The target is the No apical meristem-associated C-terminal domain-containing protein from Populus.

Target sequence: MEAPSELVGGQAVQPSAAETKKAKRRQKMEDTQKQFKKLKADYAKLVKSEASSSEILDRLKNDLEKAREAKRLQEQNVEQQKLMINTLQQLLPFEMTDEG

Starting binder sequence: ERRREKLRKLEELNRKKDVILDQAESVLSKIQNLLPASAPSSPSSSSSGSSSSRKKILISYLRGFAIILAQFGIVQLEVEEIEEEMEEEEEE

In silico complex, binder last:
């Protein structure tokens, strides 16, 4: 009965890459759920506090703009990846499948 | 080949984001039409005592807007997962 309680709090610091990715995914899901709850609470507060029309609209437009910016950044990343793949295909000699 | 497949998936998720954002913009327009454009020129009179009814409708639209943004967040999570997979492939 000598197991130190540190073993309970000492999560393996060196998990495999798959375990690290799984934990990161779980954290992101939790963060997303937390953001949703906060968003609902913030909108309810705007109504309860009798916020002005411009105040409500500014908050909604800001939230929508953040989402649009995230989408725009994703589009940029996809285009960069496409350019990278095309460039690598031009730089890599015949190694792809010419051997056949 | 694998990276192209993931890029195609990212493009699909981007289209999902477009649909979700269009829905959010539609709801925002309805909220904007529900709200007065500016401070009334006077204590006016929106001569109806039905402001409590409009609050209920407003809350419903705001809830819908929040739900739509949550859907966007879920799609963004999928995008981030794919982007992480692509980063792992680059390390090879």

All structures and mutational effects described here come from computation, and none has been measured experimentally.

The first mutant, I57T, alters a residue in the binder's second helix that has no stable contact with the target. Predicted affinity is essentially unchanged. Threonine makes no contact either, which probably explains the tolerance. The starting design remains the parent, meaning the best design so far, on which the next mutant is built.

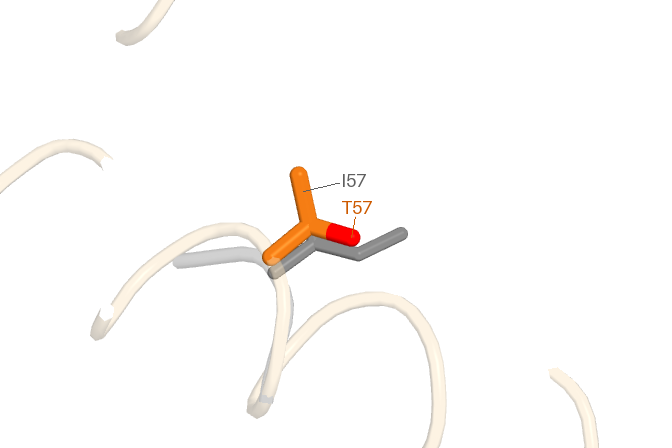
I57T, with the old side chain in gray and the new one in orange; target residues, blue in close-ups, are too distant to appear here. These views use one predicted model apiece and draw its polar contacts as dashes; only those that persist from model to model count as bonds in the text.

E83H replaces a second-helix glutamate that hydrogen-bonds to target N77. Computed binding stays about level, and the mutation is not kept. Histidine bonds to target Q74 instead. Nearby, binder E84 gains a salt bridge to target K24, while binder M86 and E88 lose their contacts with target Q81 and K21. These exchanges may roughly cancel.

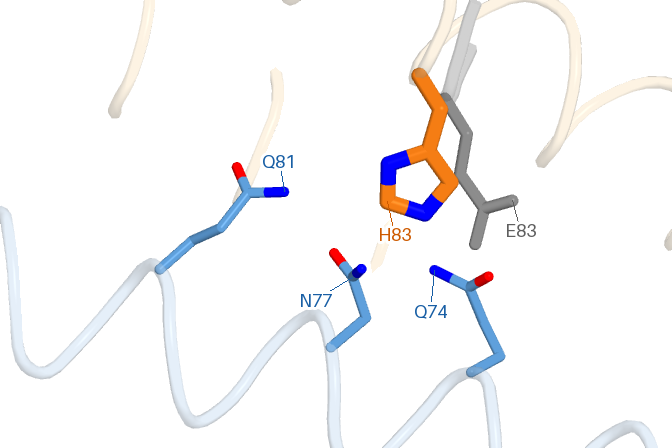
E83H with target Q74, N77 and Q81.

In the first helix, L7M changes a leucine lying against target Q81, K82 and I85. The mutant is neither a better nor a poorer predicted binder, so leucine stays. Methionine retains contact with K82 and I85 and seems an adequate hydrophobic substitute, despite small shifts elsewhere in the interface.

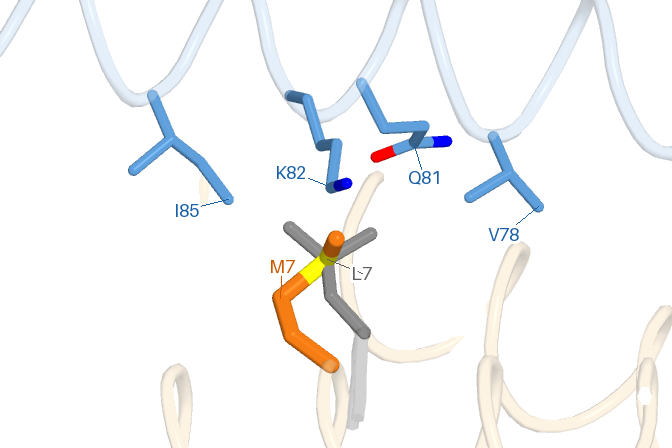
L7M beside target V78, Q81, K82 and I85.

E83K/M86Q alters both the glutamate bonded to target N77 and the methionine resting on target Q81. Together the mutations have little effect on predicted affinity, and neither is retained. Lysine only grazes target Q74, which loses its hydrogen bond to binder K17, but the new glutamine bonds to target Q81 and may compensate.

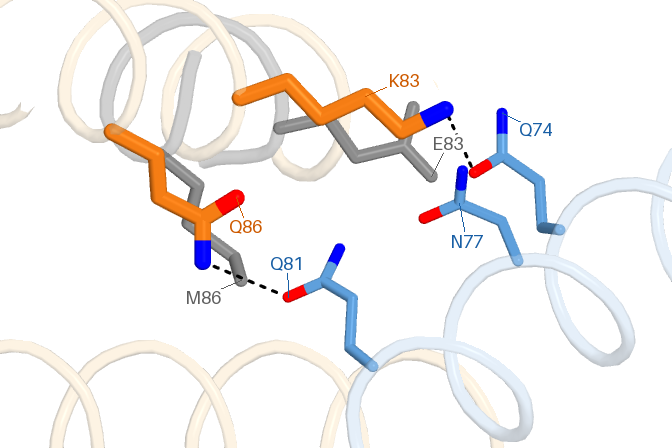
E83K/M86Q with target Q74, N77 and Q81.

A70Y puts a large aromatic side chain in place of a second-helix alanine that touches target F36. Predicted affinity increases, and this mutant becomes the parent. Tyrosine keeps the F36 contact and extends to target T32 and Q33. Binder I74 also meets target M29, and binder E84 pairs with target K24. The ring probably covers helical surface that alanine is too short to reach.

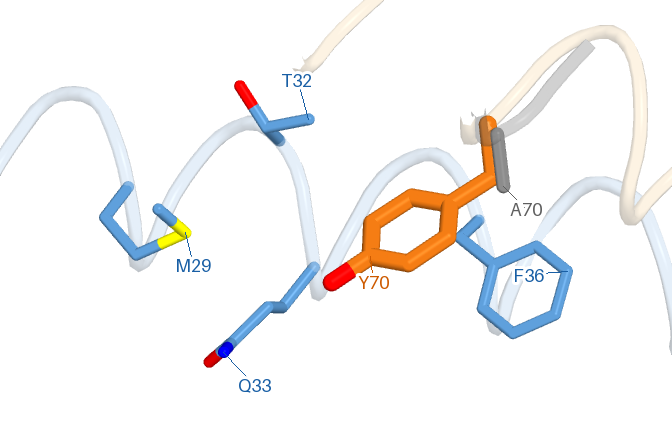
A70Y with target M29, T32, Q33 and F36.

D18L removes a first-helix aspartate that lies against target K71 and forms a salt bridge with it. The mutation is predicted to impair binding severely and is discarded. The mutant cannot be placed reliably on the target, so its contacts are unknown. A plausible cause is the loss of the charge pair, which leucine cannot supply.

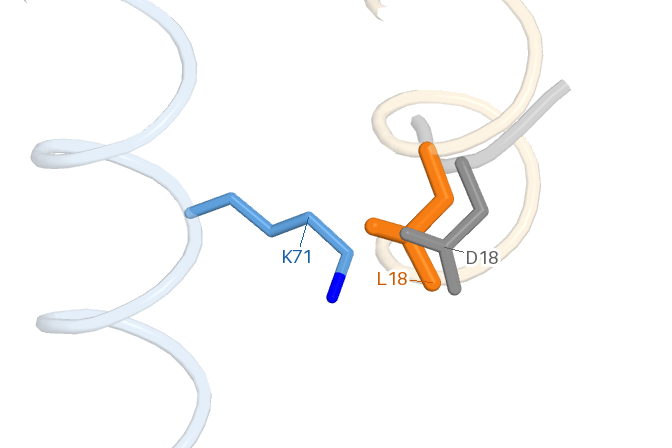
D18L, superimposed on the parent's pose, with target K71.

Y70M exchanges the tyrosine that spans target T32, Q33 and F36 for a flexible hydrophobic residue. Computed binding goes down, and the parent keeps Y70. Methionine touches only F36, as the original alanine does, supporting the idea that tyrosine's advantage comes from its broader coverage.

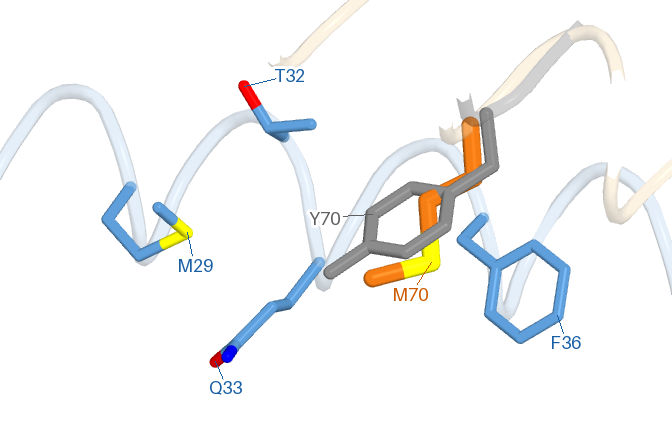
Y70M with target M29, T32, Q33 and F36.

Near the binder's C terminus, E81D/E88Q changes glutamates that form salt bridges with target R25 and K21, respectively. The pair is expected neither to help nor to hurt and is not adopted. Aspartate preserves the bridge to R25, whereas glutamine has no lasting contact. The bridge from binder position 88 thus appears dispensable in this setting.

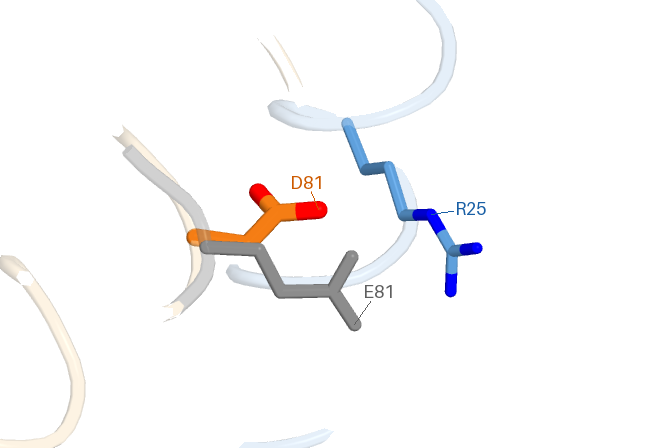
E81D with target R25.

L28F/M86F introduces phenylalanine for a first-helix leucine that contacts target L60 and for a methionine that, in this parent, only brushes target Q81. Predicted affinity is about the same, and the parent stands. Binder F28 reaches target L57, L60 and K61, and binder F86 rests on Q81, while binder L21 loses contact with target K71. Broader contact alone is evidently no guarantee of a gain.

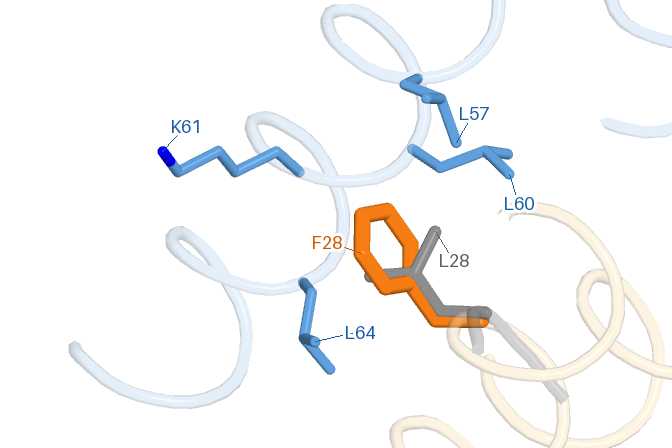
L28F with target L57, L60, K61 and L64.

K17F replaces a first-helix lysine that lies along target K71 and Q74 and hydrogen-bonds to the latter. There is no appreciable change in computed binding, and lysine is retained. Phenylalanine touches the same residues without the hydrogen bond, suggesting that nonpolar contact can stand in for it.

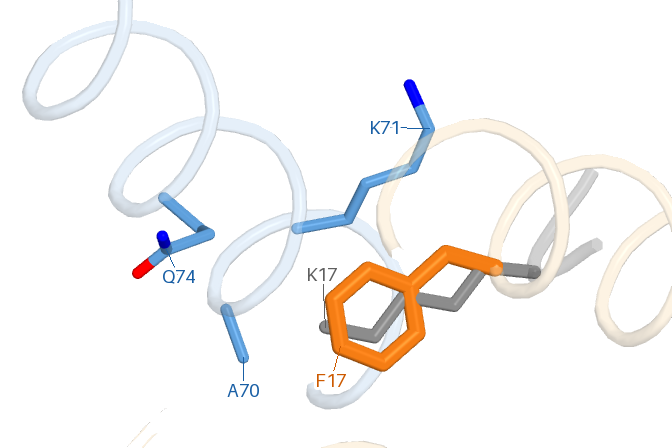
K17F with target A70, K71 and Q74.

N14Y/M86I changes a first-helix asparagine in contact with target K71, along with the methionine that skims target Q81. This mutant is a poorer predicted binder and is dropped. Tyrosine spreads over target K71, Q74, E75 and V78 and hydrogen-bonds to the E75 backbone. Isoleucine makes only marginal contact with target Q81 and I85, and binder F72 loses contact with target A70. The bulky tyrosine may disturb the fit of the helices, but the effects of the two mutations cannot be separated.

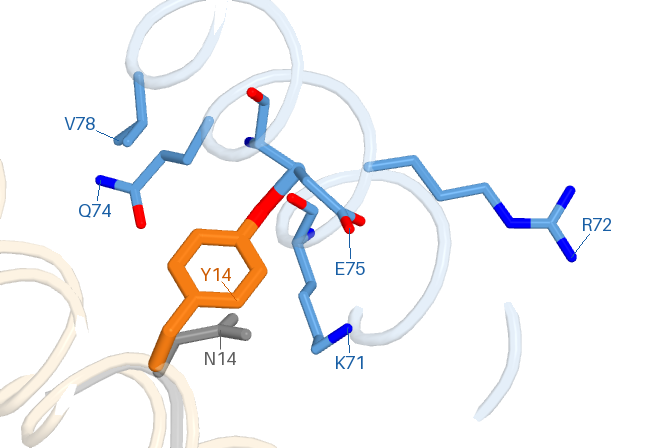
N14Y with target K71, R72, Q74, E75 and V78.

Near the start of the first helix, R4L removes an arginine that hydrogen-bonds to target Q89. Predicted affinity holds steady, and the mutation is not carried forward. Leucine settles against target I85, perhaps trading a polar contact for a hydrophobic one of similar value.

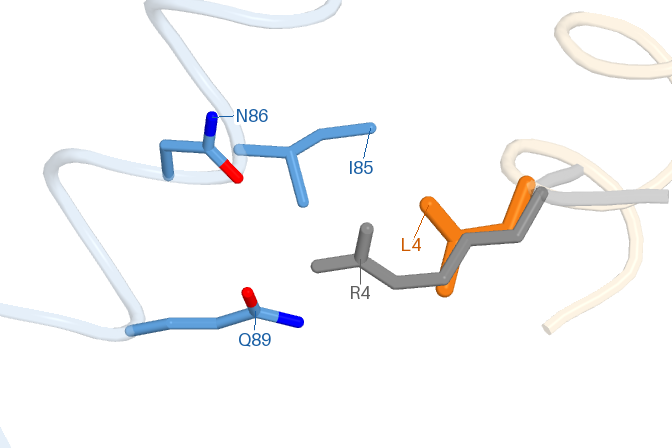
R4L with target I85, N86 and Q89.

R4E reverses the charge of the same arginine, the partner of target Q89. Computed binding goes up, and the parent now carries R4E/A70Y. The glutamate has no persistent target contact in this model, so direct contacts do not explain the gain. Since removing the positive charge with leucine makes little difference, the negative charge itself may matter, perhaps by complementing the lysine-rich target or stabilizing the start of the binder helix.

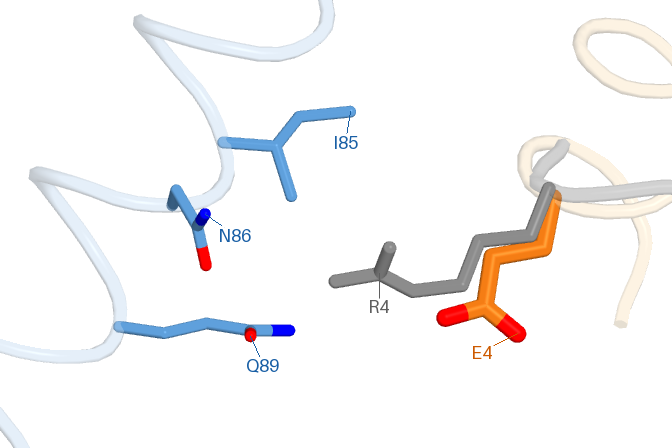
R4E with target I85, N86 and Q89.

V79K substitutes lysine for a second-helix valine that sits against target Q74. The change is expected to hurt binding, and valine stays. Lysine still contacts Q74, and binder F72 gains contact with target K71, so lost contacts are not the explanation. An added positive charge may be unfavorable beside this basic target.

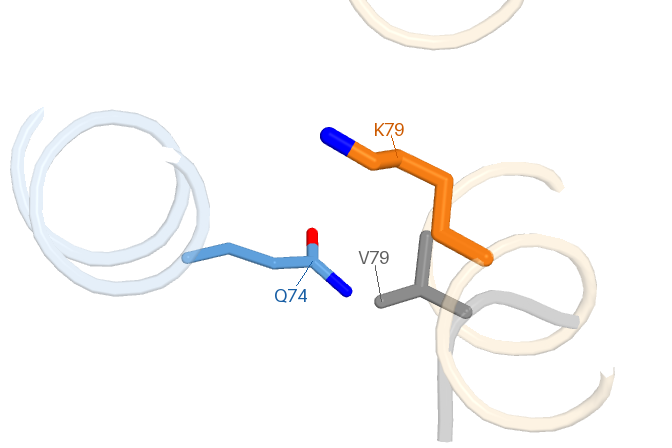
V79K with target Q74.

A66L enlarges a second-helix alanine nestled among target F36, L39 and Y43. Predicted affinity decreases sharply, and the mutant is set aside. Leucine touches those residues and also target K40, but binder L58, L62 and I67 lose their contacts with target V47, Y43 and F36, respectively. The larger side chain probably wedges the helices apart, at a cost that new contacts along the binder's first helix do not repay.

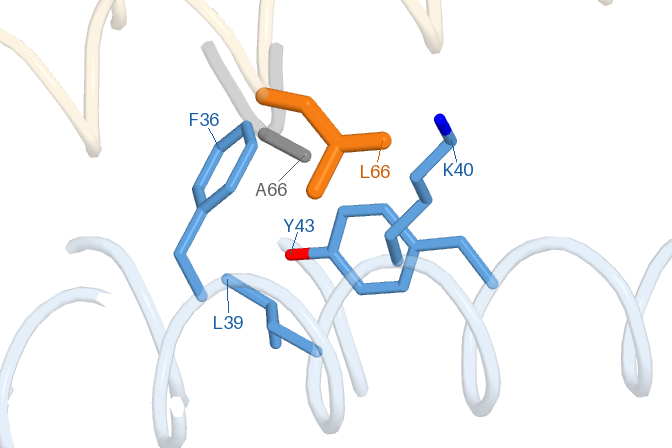
A66L with target F36, L39, K40 and Y43.

L7W places tryptophan at a leucine that, in the current parent, contacts target V78, Q81 and K82. Computed binding is much as before, so the parent is unchanged. Tryptophan lies on target K82 and I85, as methionine does at this position. The site appears to accept hydrophobic side chains of quite different sizes.

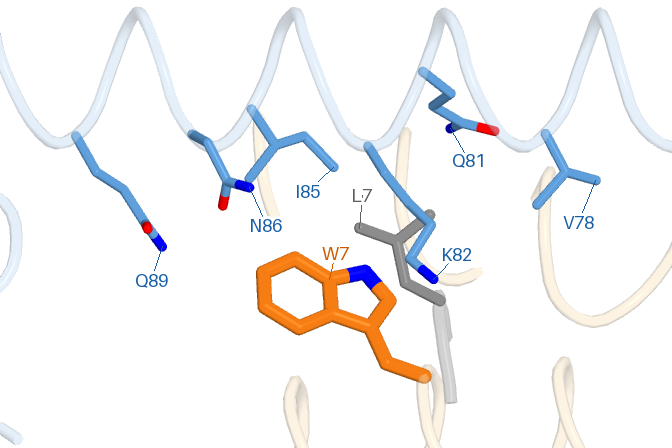
L7W with target V78, Q81, K82, I85, N86 and Q89.

E1S/E85D alters the binder's first residue and a glutamate late in the second helix, neither of which has a stable target contact. The combination is predicted to improve binding and is kept. Serine remains unengaged, but aspartate forms a salt bridge with target K21. Binder L77 also gains contact with target T32, while binder A66 loses contact with target F36. The new bridge is a plausible source of the gain, although neither mutation is tested alone.

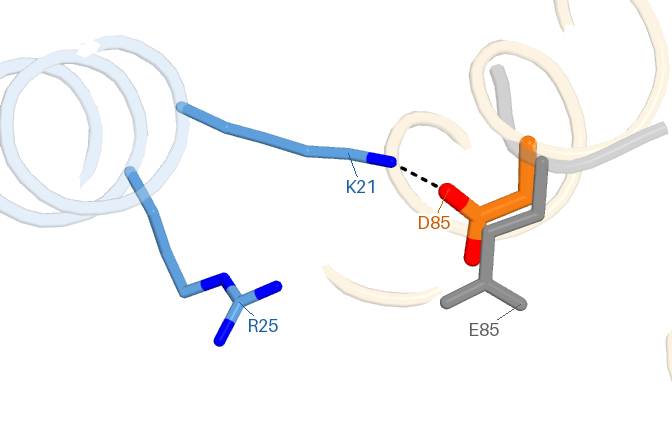
E85D with target K21 and R25.

The best design overall is E1S/R4E/A70Y/E85D, a far better predicted binder than the starting design. Its interface is modelled with confidence, and in this model binder E4 hydrogen-bonds to target Q89.

Final binder sequence: SRREEKLRKLEELNRKKDVILDQAESVLSKIQNLLPASAPSSPSSSSSGSSSSRKKILISYLRGFAIILYQFGIVQLEVEEIEEDMEEEEEE

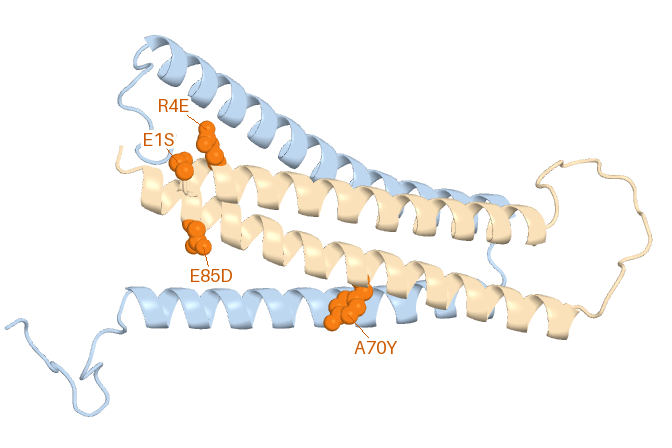
The final complex, with the target in pale blue, the binder in pale orange and the side chains of E1S/R4E/A70Y/E85D as orange spheres.

The predictions favor a binder with a closely fitted hydrophobic core flanked by acidic residues. In the model, binder L28, I31, L35, L58, I59, L62 and F65 cover the target surface formed by Y43, V47, I56, L57 and L60, although most of these binder positions are untested. Beside them, size matters: binder position 66 favors a small residue against target L39 and Y43, whereas position 70 favors tyrosine over alanine or methionine across target T32, Q33 and F36.

Among the charged contacts, the predictions most clearly favor keeping binder D18 opposite target K71. Binder E11 and E25 pair with target K82 and R68, and the acidic stretch of E80, E81, E84, D85 and E88 faces target K21, K24, R25 and K28. Glutamate is preferred to arginine or leucine at binder position 4, while positions 7, 17 and 83 tolerate the substitutions tried without benefiting. The changes to avoid, on these predictions, are leucine at binder position 18, added bulk at 66, lysine in place of V79, and the N14Y/M86I combination.